# Reading a minibinder's interface, swap by swap

The starting design is an 89-residue helical minibinder that meets its target, a GRAM domain-containing protein from Tumebacillus, mainly through its second and third helices.

Target sequence, possibly a single domain: MEDVLTSAGEQTLWSGLANRTQNAFRAVSGTLYLTNRKLSFVVHPFDSNVWGQNWSAELHEIKAVDLHPIDLKDLFGGGLRKRLRVEMVDGSVELFVVNHLERVIALLRQQIC

Starting binder: SFNLENFSPRKRKIVLFIYKKIDKLAKKYPEFIYQLKNLRNQLIMALEDDDDDDGDIESTLKMIEPILEYAEKALKKLRKKLKKEKKKQ

Predicted structure:
């Protein structure tokens, strides 16, 4: 919550319901926020999100965003649907289930160009 | 929870079906309630993203049923694996 509050000069460009993959058997529900400075995931306070953690990345820390295909090996981790794949400059990868996936990818690509 | 007011009458029927089926699985696999709640929410979230207002209900249900069958098979396997790990302790 604290890290998603906008500071001076920071504006929220998009936000939406998201599920962040933890592993093949777990995803955590929250809200994904895109600002002109960062991409942030804020966990919802539900029982199913026990051990879920907020996550954020400055836009300059993101190398690429892509579509991650359906993967039924990850069924309980969000693999029922195509996911947003966020590749970090450090080589780590984050996966998010979001609606309007292609629009979200296009918007993020505009911000990280 | 999702706001049913945002769903067409067709989609509301499908949401009810999903809740009913997931509730049955949750009674059978109470140790996996969080996985089942997340799967339920993923199915409903996907339905909300669907722009097809005129889709056939039966065809949508036929798509969902195999997903639920696959999910139950995965939970059976996970239950068995957890029992083996508990015996090793």
């Amino acid at each position: 919550m604290e890290d998603v509050l906008t500071s001076a000069g920071e504006q929220t460009l998009w936000s939406g319901l998201a599920n962040r993959t933890q592993n093949a058997f777990r995803a955590v529900s929250g809200t994904l926020y895109l600002t002109n400075r960062k991409l942030s995931f804020v966990v919802h306070p539900f029982d199913s999100n026990v051990w879920g953690q907020n996550w954020s990345a400055e836009l300059h820390e993101i190398k690429a965003v892509d579509l991650h295909p359906i993967d039924l090996k990850d069924l309980f981790g969000g693999g029922l649907r195509k996911r947003l794949r966020v590749e970090m400059v450090d080589g780590s990868v984050e996966l998010f289930v979001v609606n309007h996936l292609e629009r979200v990818i296009a918007l993020l690509r505009q911000q990280i160009c | 929870s999702f706001n049913l007011e945002n769903f067409s009458p067709r989609k509301r029927k499908i949401v009810l079906f999903i809740y009913k089926k997931i509730d049955k699985l949750a009674k059978k696999y109470p140790e996996f309630i969080y996985q089942l709640k997340n799967l339920r929410n993923q199915l409903i979230m996907a339905l909300e993203d669907d722009d097809d207002d005129d889709g056939d209900i039966e065809s949508t249900l036929k798509m969902i049923e195999p997903i639920l069958e696959y999910a139950e098979k995965a939970l059976k396997k996970l239950r068995k694996k957890l029992k083996k790990e508990k015996k090793k302790q």

The binder's helix 2 lies across target strand residues L17, N19, A27 and V97 and reaches R81 in a loop. Helix 3 rests against the target's L72, L75, F76 and L80. All structures and changes in binding here are computed by a model, with nothing measured. Each candidate is built on the working design, the best so far, and swaps always refer to binder residues.

## 1. Q42→F and D49→G

Q: In helix 2, Q42 rests on target N19 and V97, while D49 forms a salt bridge with target R81 and contacts N99 and H100. What happens with phenylalanine and glycine here?

A: Predicted affinity decreases. F42 reaches target L80, R81 and V97, but G49 keeps only a backbone hydrogen bond to H100. Losing the salt bridge may outweigh the new packing.

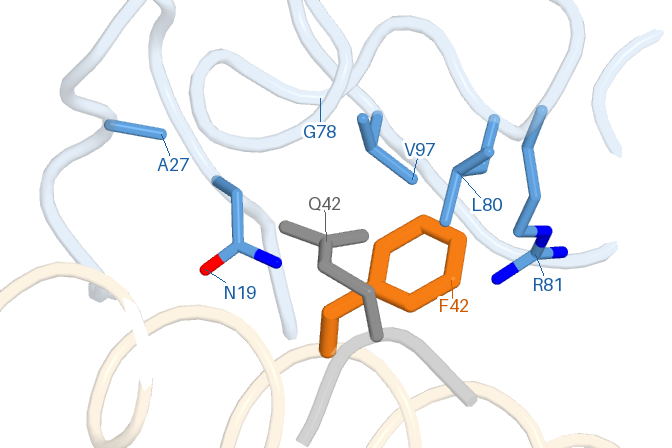
Q42→F beside target N19, L80, R81 and V97, with the old side chain gray, the new one orange and target residues blue. Only one of the repeated predictions is pictured each time, with dashes for its possible hydrogen bonds; only those that persist from model to model count as bonds in the text.

## 2. A46→L and D49→E

Q: A46, in helix 2, sits against target R81, the salt-bridge partner of D49. What if both side chains grow?

A: The candidate scores below the working design. Both still meet R81 and the bridge survives, but binder F2 and L43 lose target L17 and L80, respectively. A small adjustment in fit may be responsible.

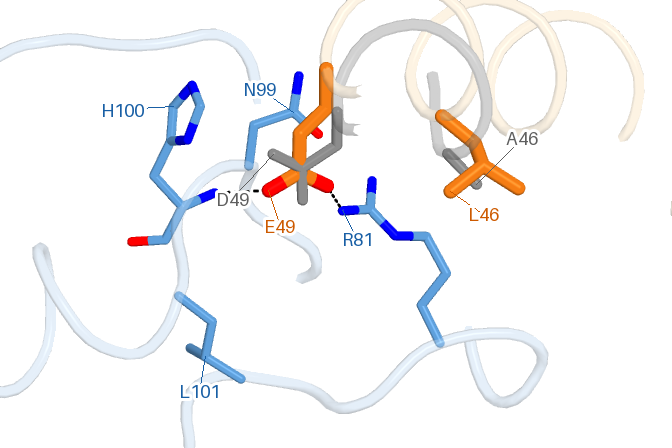
D49→E and A46→L near target R81, N99 and H100.

## 3. N38→M and M45→L

Q: Along helix 2, N38 hydrogen-bonds to target N19 and the A27 backbone, and M45 nestles against L17, V97, V98 and N99. How do methionine and leucine compare?

A: They make a poorer predicted binder. M38 touches target A27 without those hydrogen bonds, and the shorter L45 misses V98. Either loss could matter.

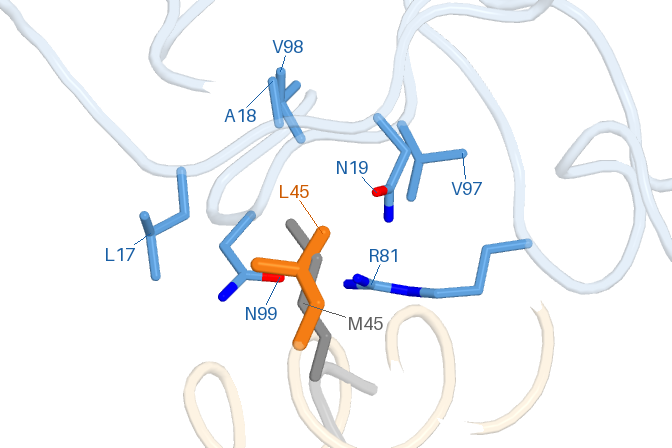
M45→L among target L17, V97, V98 and N99.

## 4. M45→L and D49→S

Q: M45 covers the target's L17 and V97 patch, and D49 pairs with R81. What about leucine alongside a small, neutral serine?

A: Predicted affinity falls. L45 trades target V98 for A18, while S49 touches only N99. Serine has neither the charge nor the reach for the salt bridge, a likely cost.

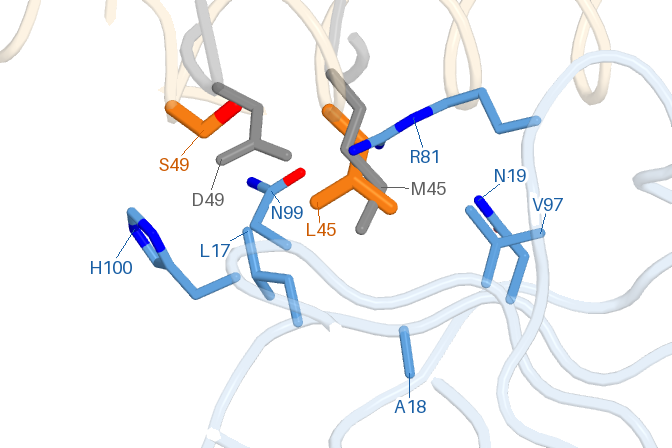
M45→L and D49→S near target L17, R81, V97 and N99.

## 5. A46→W and L78→F

Q: A46 touches target R81, and L78, in helix 3, grazes target F25. What do aromatic rings do here?

A: The candidate scores about level with the working design, which stays unchanged. W46 adds target L80, and F78 lies against F25 and F76. The contacts leave the lack of gain unexplained.

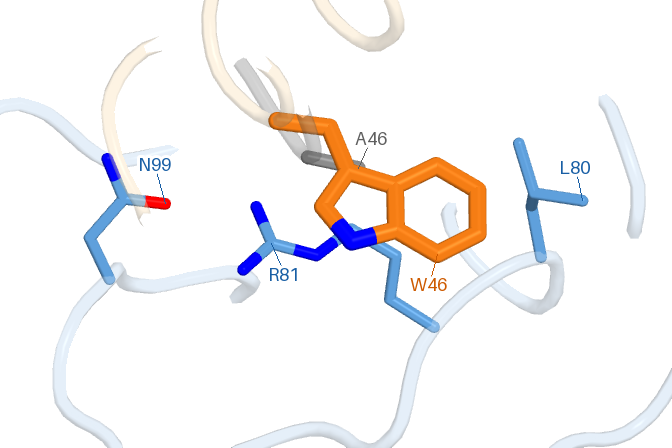
A46→W beside target L80 and R81.

## 6. Y34→A and A71→L

Q: Y34, in helix 2, leans on target D47 and S48, while A71, in helix 3, meets F76. What if one shrinks and the other grows?

A: This is a poorer predicted binder. A34 has no lasting contact. L71 adds target L75, but binder Q35 loses its hydrogen bond to the target's F25 backbone. Lost packing at 34 or crowding at 71 could be responsible.

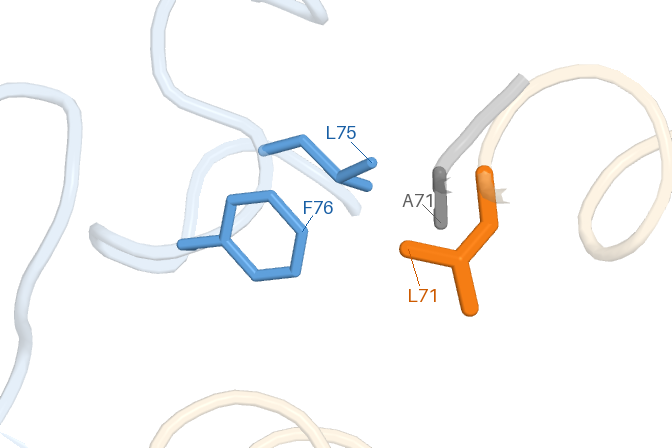
A71→L beside target L75 and F76.

## 7. N38→G and M45→R

Q: N38 bonds to target N19 and A27, and M45 lies on L17 and V97. How do glycine and arginine fare?

A: Predicted affinity decreases sharply. G38 loses steady contact, and R45 only skims the target. Glycine has no side chain to bond with, and arginine brings charge to a greasy patch near target R81, so both plausibly contribute.

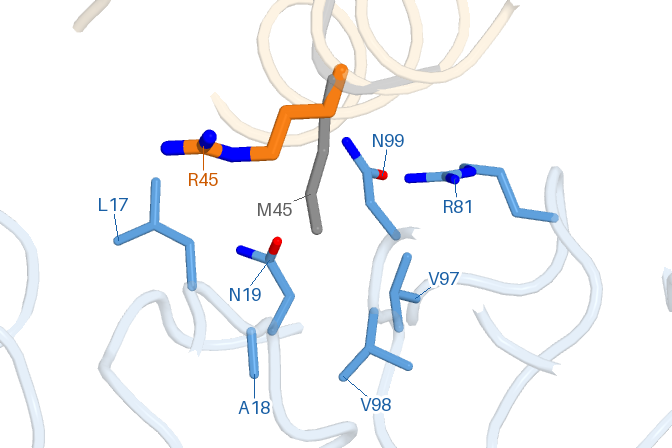
R45 from the M45→R swap, near target L17, R81 and V97.

## 8. Y34→H and A74→L

Q: Y34 rests on target D47 and S48, and A74, in helix 3, just brushes F76. What follows from a smaller ring and a longer hydrophobic side chain?

A: Predicted affinity increases, and this becomes the working design. H34 keeps target S48, while L74 covers both L75 and F76. Burying more of that hydrophobic pair is a plausible reason, though neither swap is tested alone.

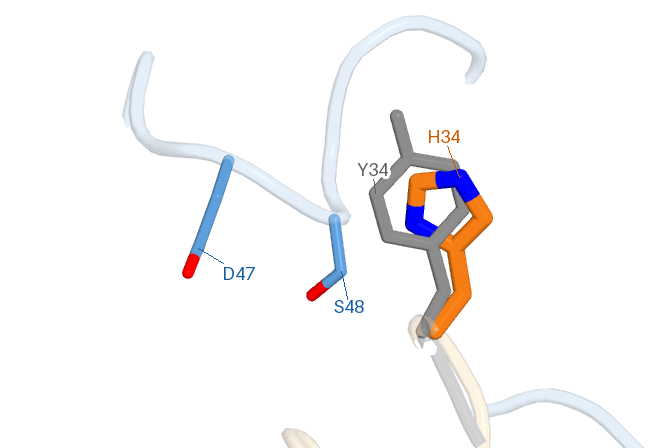
Y34→H beside target D47 and S48.

## 9. N41→Q and L78→R

Q: N41, in helix 2, scarcely reaches target S29, and L78 now has no stable contact. What do longer polar side chains change?

A: The candidate scores above the working design, and both swaps carry forward. Q41 hydrogen-bonds to target S29 and touches L17, while R78 and binder L75 settle against target F25. The added reach may outweigh a lost salt bridge between binder K37 and target D47.

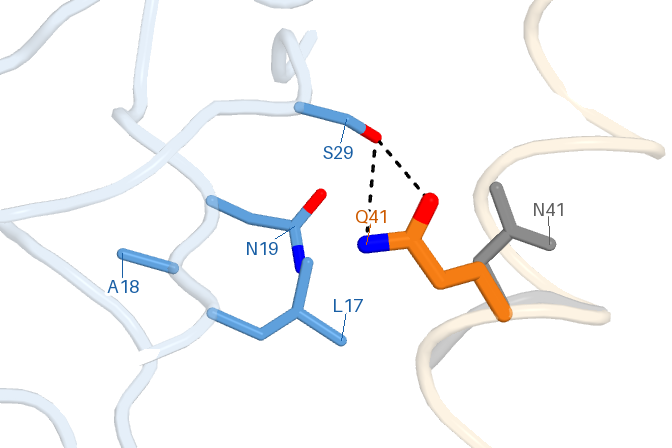
N41→Q near target L17, N19 and S29.

## 10. N38→M and A46→M

Q: N38 now bonds to target N19, S29 and A27, while A46 touches R81. What if both become methionine?

A: The result is a much poorer predicted binder, docked differently. M38 has no steady contact, and M46 occupies the target's L17, V97 and V98 patch, previously held by binder M45. The methionines may compete for that site.

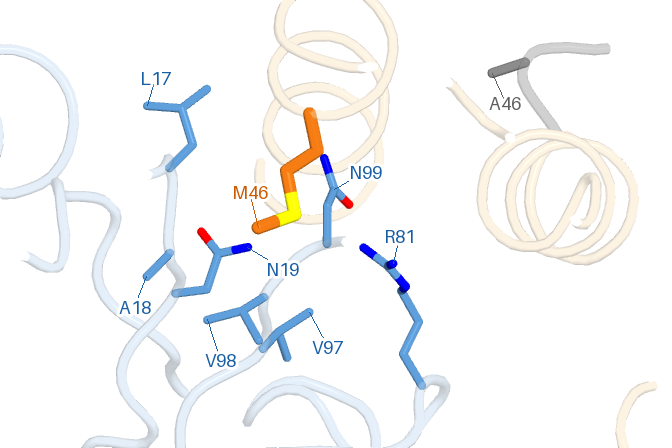
A46→M near target L17, V97 and V98, with the old binder laid onto the new pose.

## 11. I14→V and A46→M

Q: I14, in helix 1, makes no regular target contact, and A46 adjoins target R81. How does methionine at 46 behave alongside valine at 14?

A: Predicted affinity drops steeply, again with a different pose. V14 meets target L72, and M46 takes the same patch as before. The repetition implicates methionine itself, since neither leucine nor tryptophan at 46 moves there.

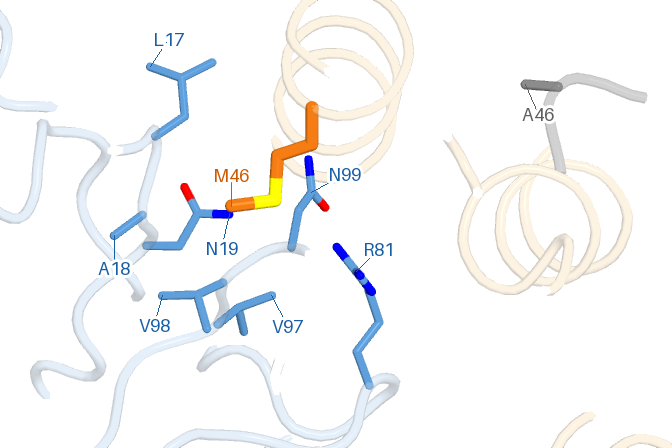
A46→M near target L17, V97 and N99, with the old binder overlaid on the new pose.

## 12. S59→A and P66→A

Q: S59 and P66, both in helix 3, lack steady target contacts. What does alanine do at each?

A: The candidate scores far below the working design, and the pose shifts. Neither alanine engages the target. Binder R10 and I14 meet target L72, while F32 and Q35 lose contacts with target F25. Removing proline may reshape helix 3, an indirect effect the contacts cannot establish.

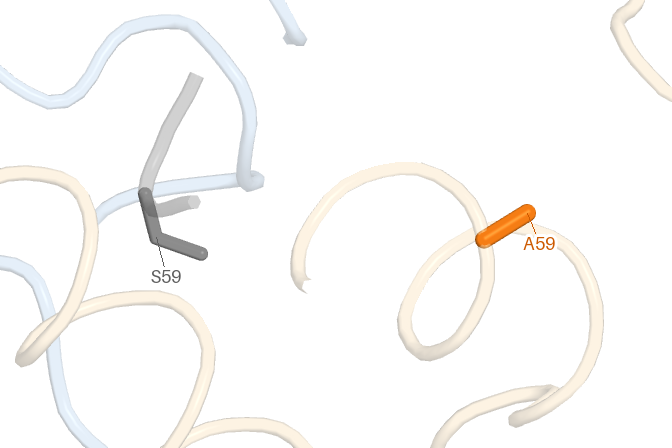
S59→A with the old binder laid onto the new pose, and no target residue close enough to draw.

## 13. E48→D and D50→A

Q: E48, in helix 2, grazes target N99, and D50, in the following loop, has no steady partner. What if one acid shortens and the other goes?

A: Predicted affinity is essentially unchanged, and the working design stays. D48 still only grazes N99 and A50 remains free, although binder D49 loses a hydrogen bond to target H100. Both positions seem peripheral.

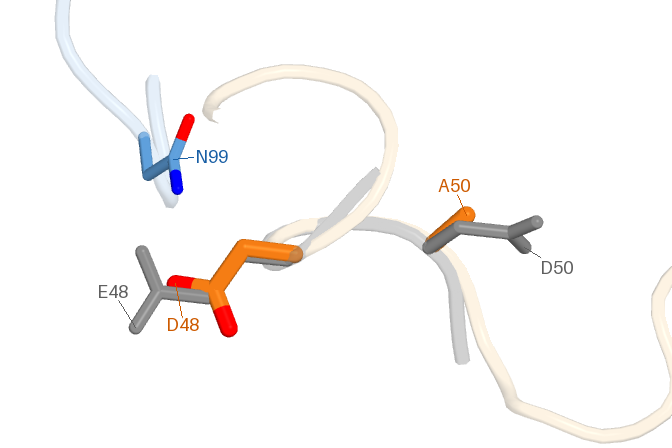
E48→D and D50→A near target N99.

## 14. Q42→E and Y70→R

Q: Q42 now only skirts target N19, V97 and their neighbors. Y70, in helix 3, touches target L72 and L75 and bonds to the L72 backbone. What does adding charges do?

A: The candidate scores about the same and is set aside. E42 hydrogen-bonds to target N19, and R70 reproduces the tyrosine's contacts, suggesting that a long side chain with a hydrogen-bond donor can serve at 70.

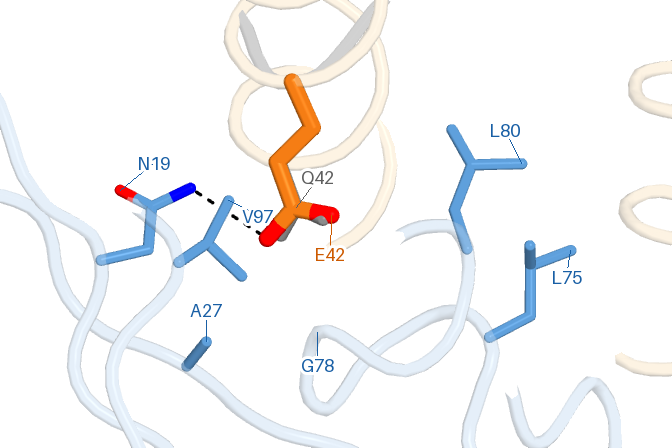
Q42→E near target N19, A27 and V97.

## 15. Q42→L and L74→I

Q: Q42 sits loosely near target N19 and V97, and L74 covers target L75 and F76. How do leucine and isoleucine compare?

A: Predicted affinity holds roughly steady, so neither swap is kept. I74 retains both partners, and L42 presses on target N19, G78 and V97. That packing may be offset by binder M45 losing target V98 and D49 losing a bond to H100.

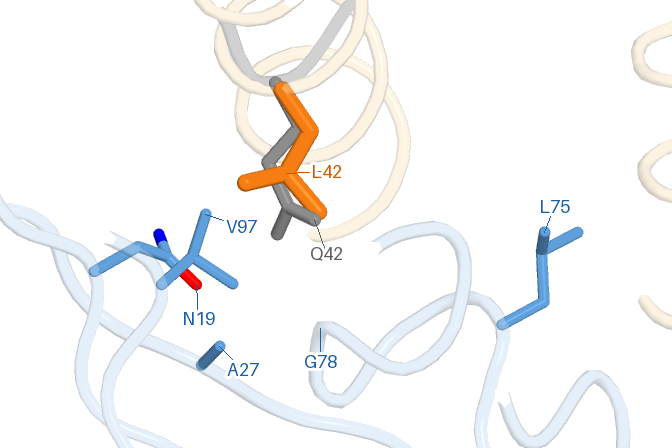
Q42→L among target N19, G78 and V97.

## 16. E48→Y and D49→E

Q: E48 brushes target N99, and D49 holds R81, N99 and H100. What about a ring beside a longer acid?

A: This is a comparable predicted binder, and the working design stands. Y48 hardly engages N99, while E49 keeps the salt bridge. Glutamate seems tolerable here, which hints that A46→L contributes to the decrease in candidate 2.

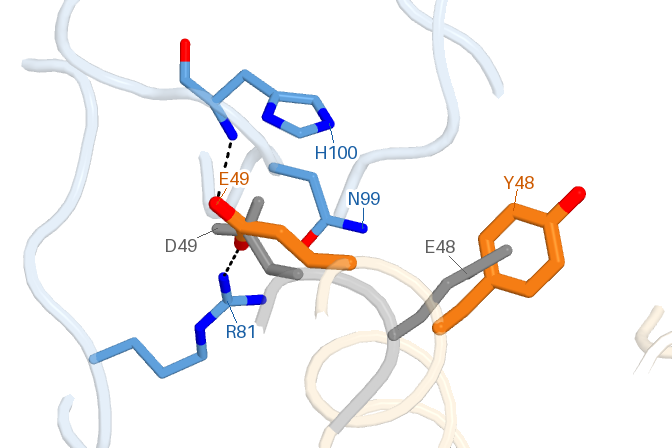
D49→E and E48→Y near target R81, N99 and H100.

## 17. F2→W and Q42→E

Q: F2, in the N-terminal loop, no longer contacts the target reliably, and Q42 lightly touches target N19 and V97. What happens with tryptophan and glutamate?

A: Predicted affinity decreases greatly. W2 finds no steady partner. E42 bonds to target N19, but binder N38 loses its own bond there, and F32 and Q35 lose packing against target F25. Since candidate 14 tolerates E42, tryptophan or the combination is suspect.

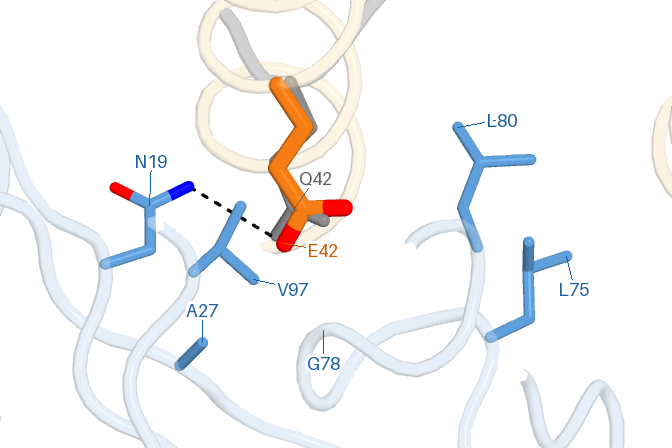
Q42→E beside target N19, G78 and V97.

## 18. A71→I and R78→K

Q: In helix 3, A71 meets target F76 and R78 lies against F25. How do isoleucine and lysine fare?

A: The candidate scores below the working design. I71 adds target L75 and K78 keeps F25, but binder L75 loses F25 and Q41 loses its bond to target S29. As with leucine, extra bulk at 71 may disturb the fit.

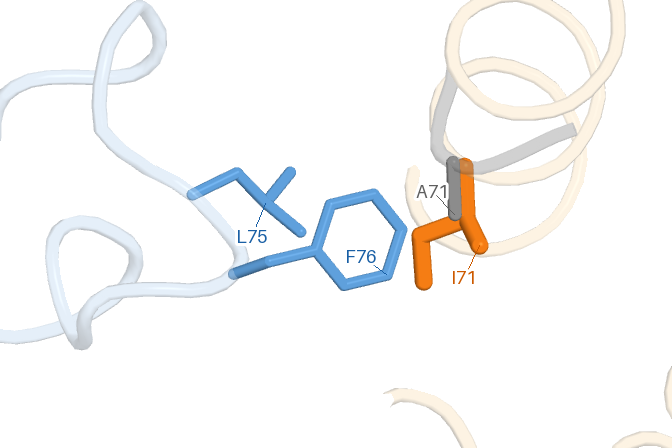
A71→I beside target L75 and F76.

## 19. L39→A and R78→E

Q: L39, in helix 2, presses on target L75 and F76, and R78 touches F25. What follows from trimming one and reversing the other's charge?

A: The candidate is a far poorer predicted binder, and the model cannot place it with confidence, so new contacts cannot be read. Losing leucine's hydrophobic bulk is a plausible cause, but the charge reversal may contribute.

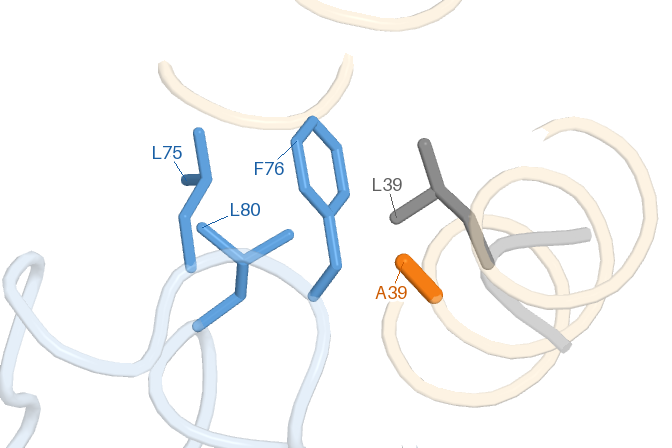
L39→A near target L75, F76 and L80.

## What the predictions favor

The best design is candidate 9, which carries Y34→H, N41→Q, A74→L and L78→R. It scores above the start, with a confidently predicted interface.

Final binder: SFNLENFSPRKRKIVLFIYKKIDKLAKKYPEFIHQLKNLRQQLIMALEDDDDDDGDIESTLKMIEPILEYAEKLLKKRRKKLKKEKKKQ

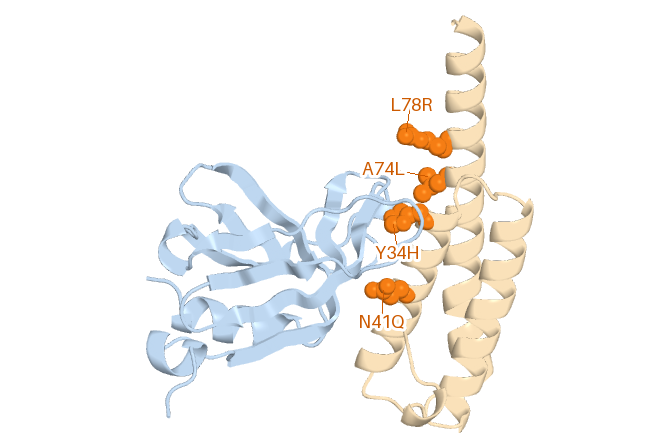
The final complex, with the target pale blue, the binder pale orange and side chains that differ from the start as orange spheres.

Because the swaps come in pairs, preferences at single positions are inferences. The predictions favor hydrophobic cover for the target's F25, L75 and F76, supplied by binder L39, leucine or isoleucine at 74, L75 and a small alanine at 71. Binder R78 extends the cover over F25, and tyrosine or arginine at 70 holds target L72.

Along helix 2, they favor histidine at 34, in combination with L74, and polar amides at 35, 38 and 41 to hydrogen-bond with target F25, N19, A27 and S29. Methionine suits 45, over target L17, V97 and V98, and an acid suits 49, opposite target R81. Positions 42, 48 and 50 appear more forgiving.

The predictions argue against removing the amide at 38 or the acid at 49, replacing M45, enlarging A71 or placing methionine at 46. They also discourage pairing L39→A with R78→E, and assuming that residues without target contacts, such as binder F2, S59 and P66, are free to change.